Mutating a minibinder against a clostridial MerR family regulator

A tyrosine stands out at the site examined here, an aromatic ring among aliphatic, polar and charged side chains on a mostly helical surface. It belongs to the target, a MerR family transcriptional regulator from Clostridia.

Target sequence: MTIDEASECYRIPLDVLREYEKWGLCGAVKKVMGKWNYDDSDLEKLSLIMTLHDIGFDSDEIESYMKLTMEGSHTDEERLSMLNKKRRAALDEIHFKERQLERLDDLRYRIRKEME

The starting minibinder has 82 residues: DELEAELFAILREVTGGNDEEARRLVERFMNNPAAALQFLLRMKRAAEESGSPEAEELVKRFKPVYQRLMDRYEEERRRARQ

Every structure and effect described is computed from a modelled interface rather than measured. Each variant mutates the binder and is compared with the baseline, the best design so far, which changes only when a variant improves on it.

1. The starting design has no reliably modelled position on the target, so the contacts of its Tyr66, in helix 4, are unknown. If the binder is given Tyr66→Glu, it is predicted to bind worse. The variant cannot be placed either, leaving the loss unexplained.

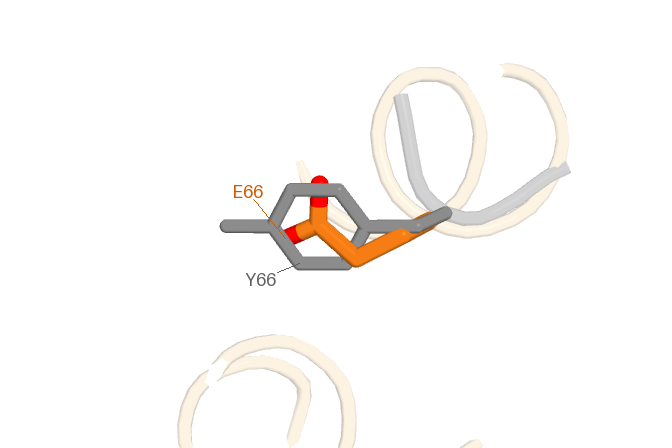
Tyr66→Glu, with the old binder laid onto the new pose, the old side chain gray and the new one orange; target residues, blue in close-ups, are too distant to appear. In every panel, a dashed line is a polar contact in that particular model; the discussion ignores those that don't recur across predictions.

2. Ala34→Ile/Leu37→Ala changes two helix 3 residues whose partners are likewise unknown. After these mutations, the binder shows a predicted loss in affinity relative to the baseline. Its placement remains uncertain, and the two effects cannot be separated.

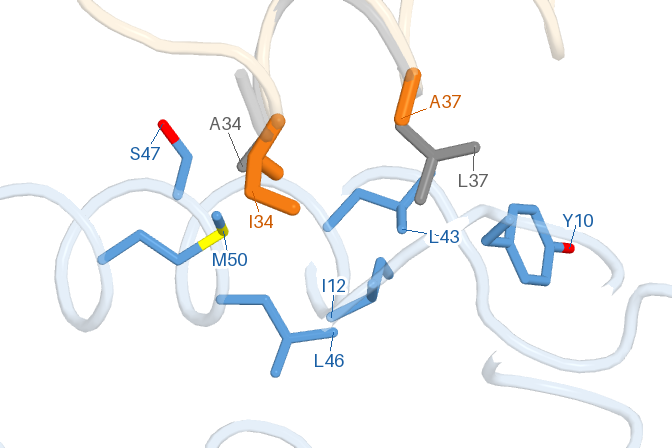
Ala34→Ile/Leu37→Ala with target Tyr10, Ile12, Leu43 and Met50, the old binder laid onto the new pose.

3. Leu40→Val shortens a helix 3 side chain with no established contacts. Against the target, this variant is predicted to perform on par with the baseline. It still finds no dependable binding position and is not kept.

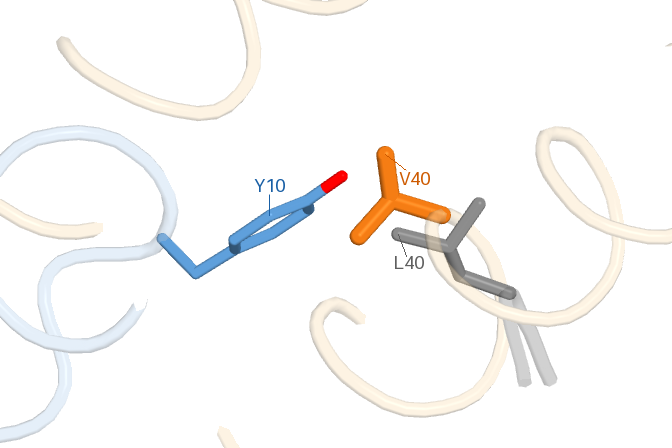
Leu40→Val beside target Tyr10.

4. Leu37→Asn/Asp71→Thr makes a helix 3 position polar and removes a charge from helix 4, neither with known partners. Checked in silico, it looks like a downgrade. There is no trustworthy complex to show why.

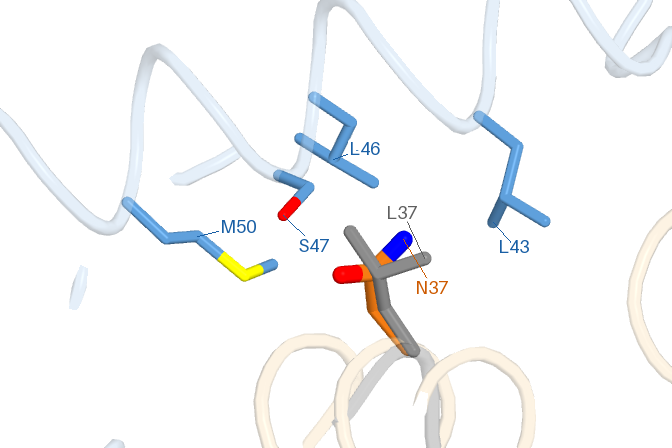
Leu37→Asn with target Leu43, Leu46, Ser47 and Met50, the old binder laid onto the new pose.

5. Leu40→His/Tyr66→Trp puts new rings at two positions whose contacts remain undefined. Given this pair, the binder is expected to bind worse. Its position is again too uncertain to suggest a cause.

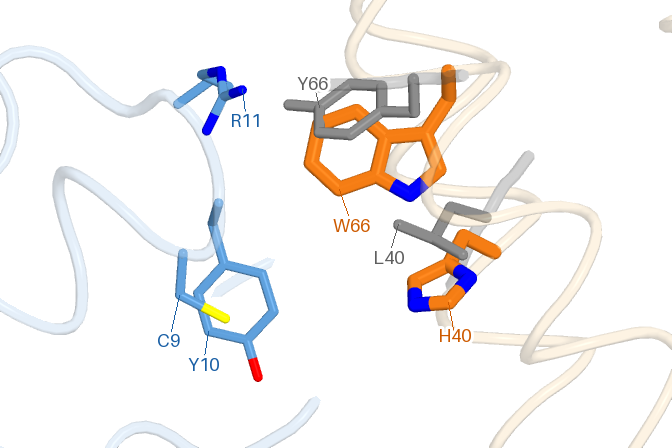
Leu40→His/Tyr66→Trp near target Cys9, Tyr10 and Arg11.

6. Leu41→Ala/Arg77→Lys trims a helix 3 side chain and exchanges basic residues in helix 4, with no earlier contacts to go by. After these mutations, the binder shows a predicted gain in affinity and becomes the baseline. It now docks in a defined way: Ala41 rests against target Asp40 and Leu43, and Lys77 forms a salt bridge with target Asp54. The smaller alanine may let helix 3 settle closer, though either mutation could contribute.

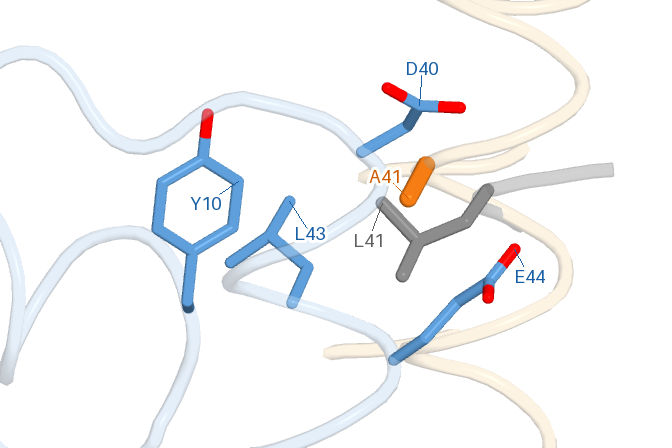
Leu41→Ala with target Tyr10, Asp40, Leu43 and Glu44.

7. Leu37→Glu/Arg42→Gln replaces a leucine nestled among target Tyr10, Ile12, Leu43 and Ser47, and an arginine that grazes target Glu44. In the prediction, this variant performs far worse than the baseline. The defined docking disappears, plausibly because a charge has entered a largely hydrophobic pocket.

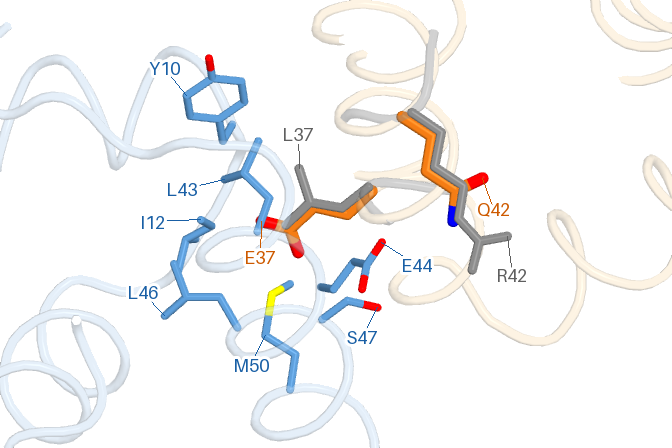
Leu37→Glu/Arg42→Gln laid onto the earlier pose, with target Tyr10, Ile12, Leu43 and Glu44.

8. Leu37→Glu alone changes the same pocket residue while leaving binder Arg42 intact. Checked in silico, it looks like a large downgrade. Docking is lost again, so this mutation suffices to do the damage. Burying a carboxylate strips away its water, a cost this pocket probably cannot repay.

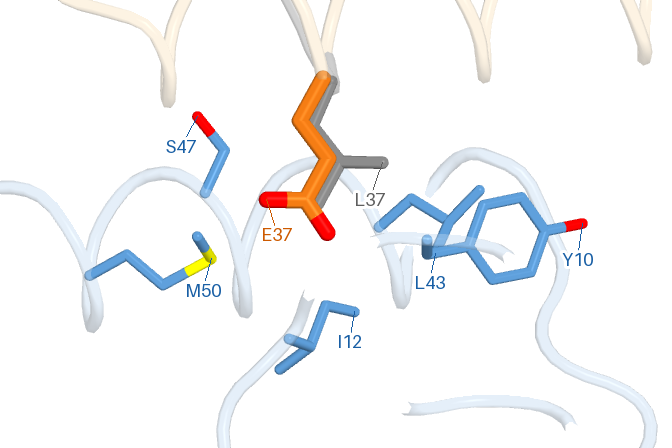
Leu37→Glu laid onto the earlier pose, with target Tyr10, Ile12, Leu43 and Ser47.

9. Ala41→Ile enlarges the residue lying against target Asp40 and Leu43. With this mutation, the binder is predicted to bind worse. Ile41 also reaches target Glu44, binder Gln38 bonds to target Ser47, and binder Lys44 engages target Tyr10 and Asp40, but binder Arg45 loses its packing and salt bridge with that aspartate. The bulk seems to reseat the helix, and added contacts need not mean a better fit.

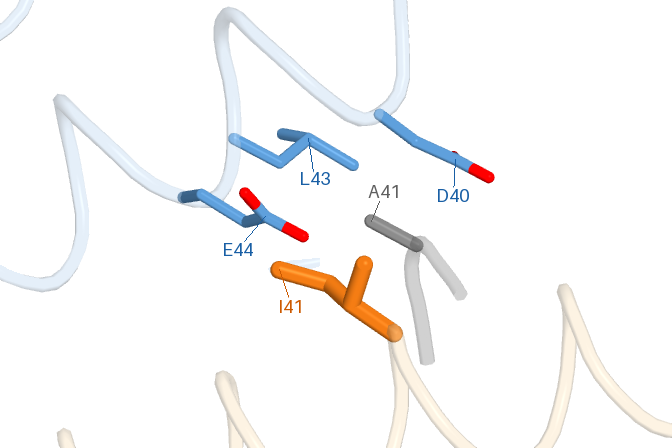
Ala41→Ile against target Asp40, Leu43 and Glu44.

10. Ala41→Leu/Lys63→Ile restores leucine opposite target Asp40 and Leu43 and replaces a lysine that brushes target Cys9. The binder then shows a predicted loss in affinity. Ile63 stays peripheral, while Leu41 reaches target Glu44 and binder Arg45 again lets go of target Asp40. The repeated pattern suggests that position 41 suits a small side chain.

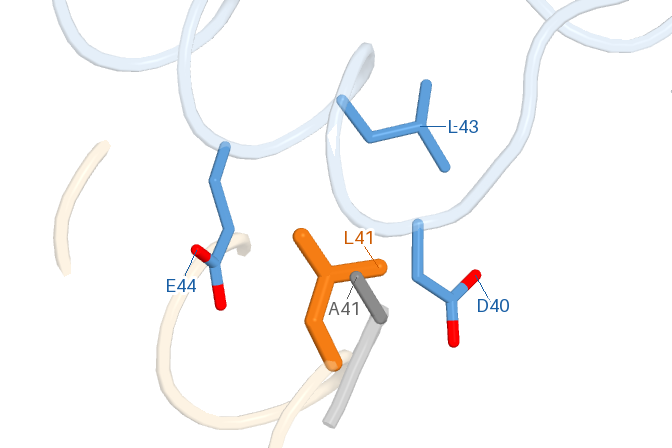
Ala41→Leu against target Asp40, Leu43 and Glu44.

11. Gln38→Gly/Lys44→Arg alters two lightly engaged helix 3 residues, the glutamine skimming target Glu44 and Ser47 and the lysine target Tyr10. This variant is predicted to perform far better and becomes the baseline. The Gly38 backbone hydrogen-bonds to target Ser47, while Arg44 hydrogen-bonds to target Tyr10 and forms a salt bridge with target Asp40. Other contacts shift, with binder Leu37 replacing binder Met70 against target Met50 and binder Arg45 losing its bridge to target Asp40. Glycine may allow a closer approach, and arginine's broad tip can span neighboring partners, but neither is tested alone.

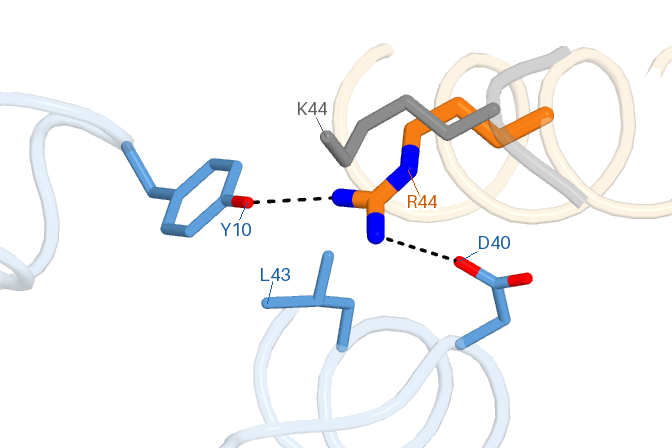
Lys44→Arg with target Tyr10, Asp40 and Leu43.

12. Glu48→Asp/Lys63→Ser shortens an acid near the similarly charged target Asp40 and a lysine at the fringe of target Cys9 and Tyr10. Checked in silico, it looks like a downgrade. Asp48 keeps the unfavorable charge pairing, and Ser63 has no lasting contact. These small differences do not clearly explain the loss.

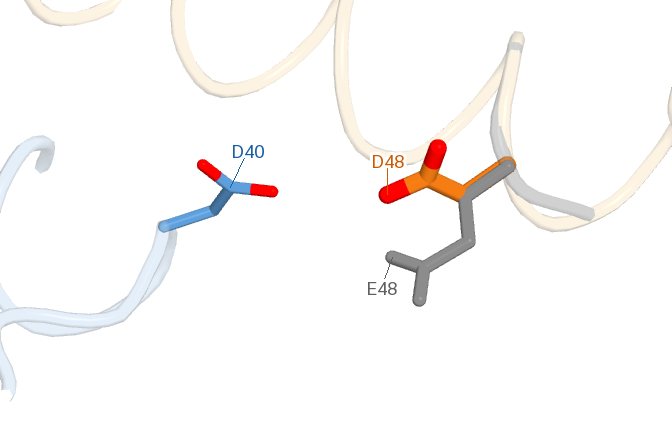
Glu48→Asp near target Asp40.

13. Ala34→Leu/Arg45→Gln replaces an alanine that touches target Met50 and bonds through its backbone to target Ser47, and an arginine that lies against target Asp40 and pairs with target Glu44. Given both mutations, the binder is expected to bind far worse. Leu34 adds contact with target Asp54 and Gln45 makes a backbone hydrogen bond with target Asp40, but the salt bridge is gone, as is the hydrogen bond from binder Asn32 to target Thr51. Those polar losses may outweigh the gains.

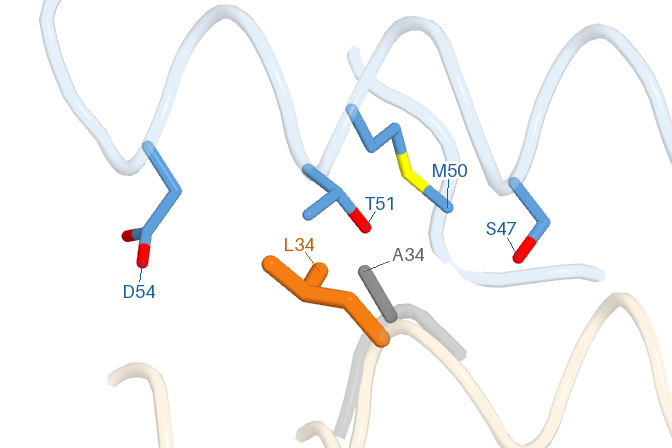
Ala34→Leu with target Ser47, Met50, Thr51 and Asp54.

14. Ala34→Val/Gly38→His enlarges two residues whose backbones bond to target Ser47. As modelled, this variant performs far worse than the baseline. Val34 keeps its bond, but His38 loses its own and leans on target Glu44. Despite some gains elsewhere, binder Asn32 parts from target Thr51 and binder Leu37 from target Met50. Histidine may wedge the helices apart, although valine could share the blame.

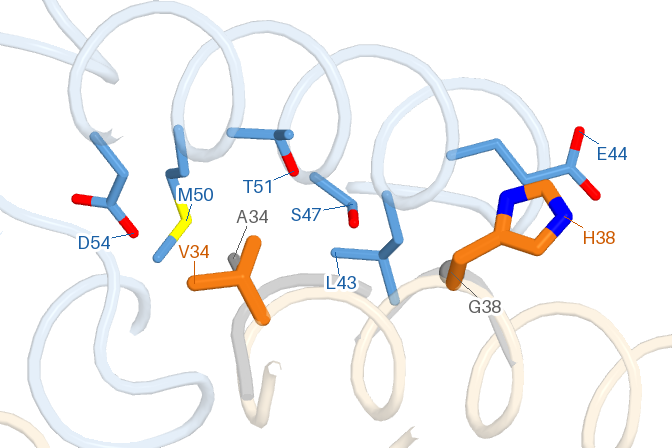
Ala34→Val/Gly38→His with target Glu44, Ser47, Met50 and Thr51.

15. Arg42→Lys/Asp71→Asn changes an arginine resting on target Glu44 and an aspartate salt-bridged to target Arg11. After these mutations, the binder shows a computed loss in affinity. Lys42 preserves the packing, whereas Asn71 offers target Arg11 only a hydrogen bond. Losing the charge pair is the likelier cause.

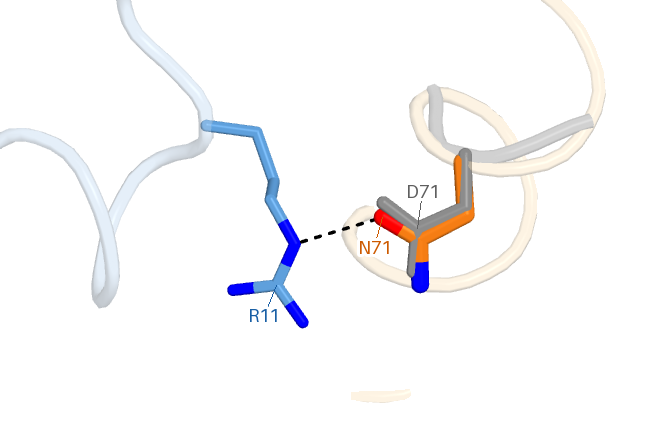
Asp71→Asn beside target Arg11.

16. Ala34→Trp/Leu37→Phe puts aromatic rings in place of the alanine beside target Met50 and the leucine in the hydrophobic pocket. Checked in silico, it looks like a downgrade. Trp34 keeps the alanine's contacts, and Phe37 trades target Met50 for Leu46. Binder Gly38 loses its bond to target Ser47 and binder Ala41 leaves target Asp40, suggesting that added bulk lifts helix 3.

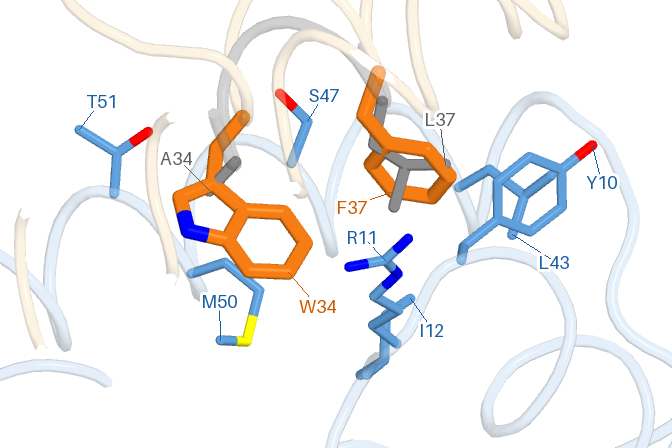
Ala34→Trp/Leu37→Phe with target Tyr10, Ile12, Leu43, Ser47 and Met50.

17. Ala34→Asn/Leu37→Gln puts amides at the same two positions, both of which touch target Met50 in the baseline. If given this pair, the binder is predicted to bind far worse. It no longer docks reliably, which suggests that even uncharged polar groups suit this greasy patch poorly.

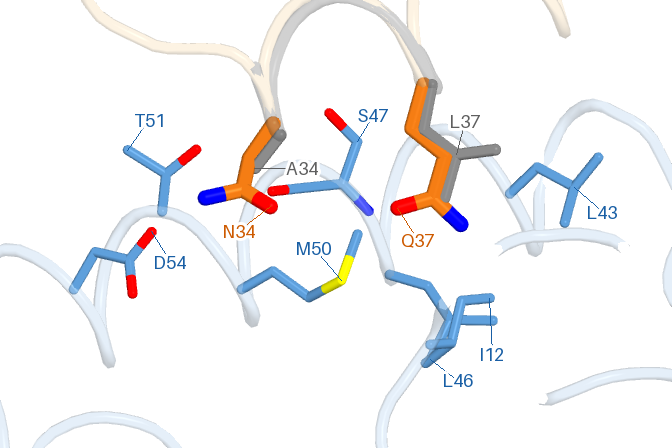
Ala34→Asn/Leu37→Gln laid onto the earlier pose, with target Ile12, Leu43, Ser47 and Met50.

18. Ala34→Trp alone replaces the alanine that meets target Ser47 and Met50. After this mutation, the binder shows a predicted gain in affinity and becomes the baseline. Trp34 retains those contacts, reaches target Ile12 and hydrogen-bonds to target Asp54. Its indole probably suits a spot where nonpolar surface borders an acid. The comparison also points to Phe37 as the liability in variant 16.

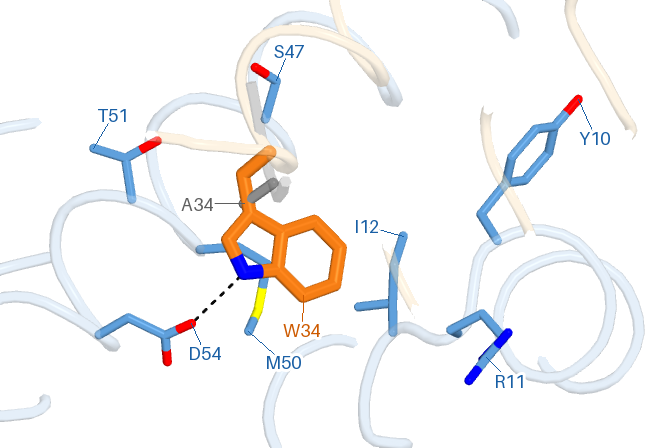
Ala34→Trp with target Ile12, Ser47, Met50 and Asp54.

19. Trp34→Pro/Tyr73→His replaces that tryptophan and a helix 4 tyrosine that both touches and hydrogen-bonds to target Asp54. This variant is predicted to perform on par with the baseline and is not kept. Pro34 holds on to target Ser47 and Met50, and His73 keeps the hydrogen bond. New packing by binder Leu37 on target Met50 and binder Asp71 on target Arg11 may offset the missing indole.

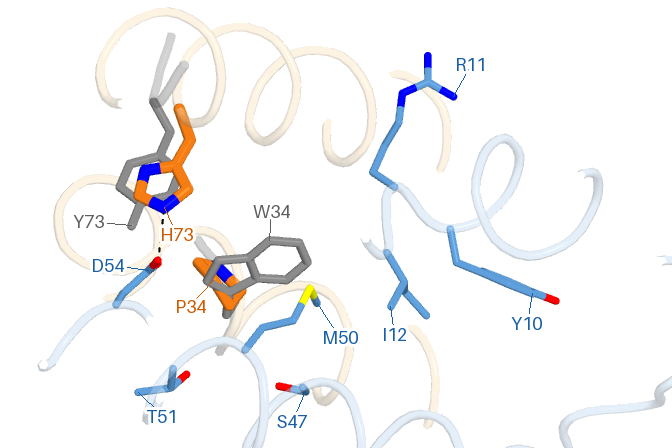
Trp34→Pro/Tyr73→His with target Ile12, Ser47, Met50 and Asp54.

The best design is variant 18, which carries Ala34→Trp/Gln38→Gly/Leu41→Ala/Lys44→Arg/Arg77→Lys. It has a confidently modelled interface and is predicted to bind far better than the start.

Final sequence: DELEAELFAILREVTGGNDEEARRLVERFMNNPWAALGFLARMRRAAEESGSPEAEELVKRFKPVYQRLMDRYEEEKRRARQ

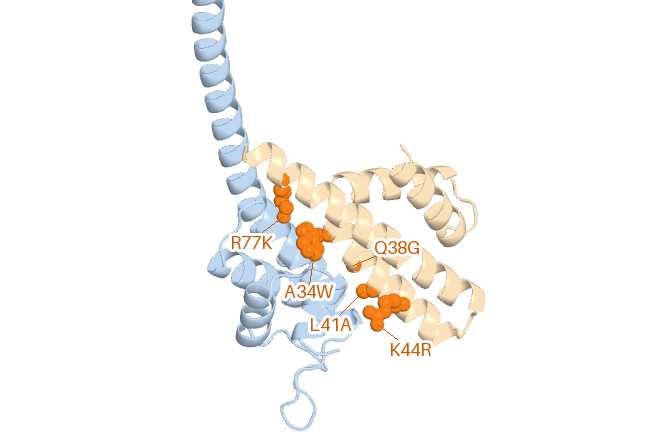
The final complex, with the target pale blue, the binder pale orange and side chains that differ from the start as orange spheres.

The predictions favor a binder whose helix 3 lies close against the target, anchored by Leu37 among target Tyr10, Ile12, Leu43 and Ser47. Small residues at binder positions 38 and 41 appear to permit that fit. At position 34, tryptophan improves on alanine by reaching target Ile12 and Asp54, though proline does about as well when paired with His73.

Around this core, the favored side chains complement the target's charges. Binder Arg44 pairs with target Asp40, binder Arg42 and Arg45 with target Glu44, and binder Asp71 and Glu74 with target Arg11. Hydrogen bonds join binder Asn32 to target Thr51, binder Tyr73 to target Asp54, and binder Tyr66 and Gln67 to the target backbone at Tyr10 and Cys9.

The predictions most clearly disfavor a negative charge or a phenylalanine at binder position 37 and extra bulk at 41. With less certainty, since the mutations come in pairs, they also argue against neutral polar residues at 37, a large side chain at 38, and removing the charges at 45 and 71.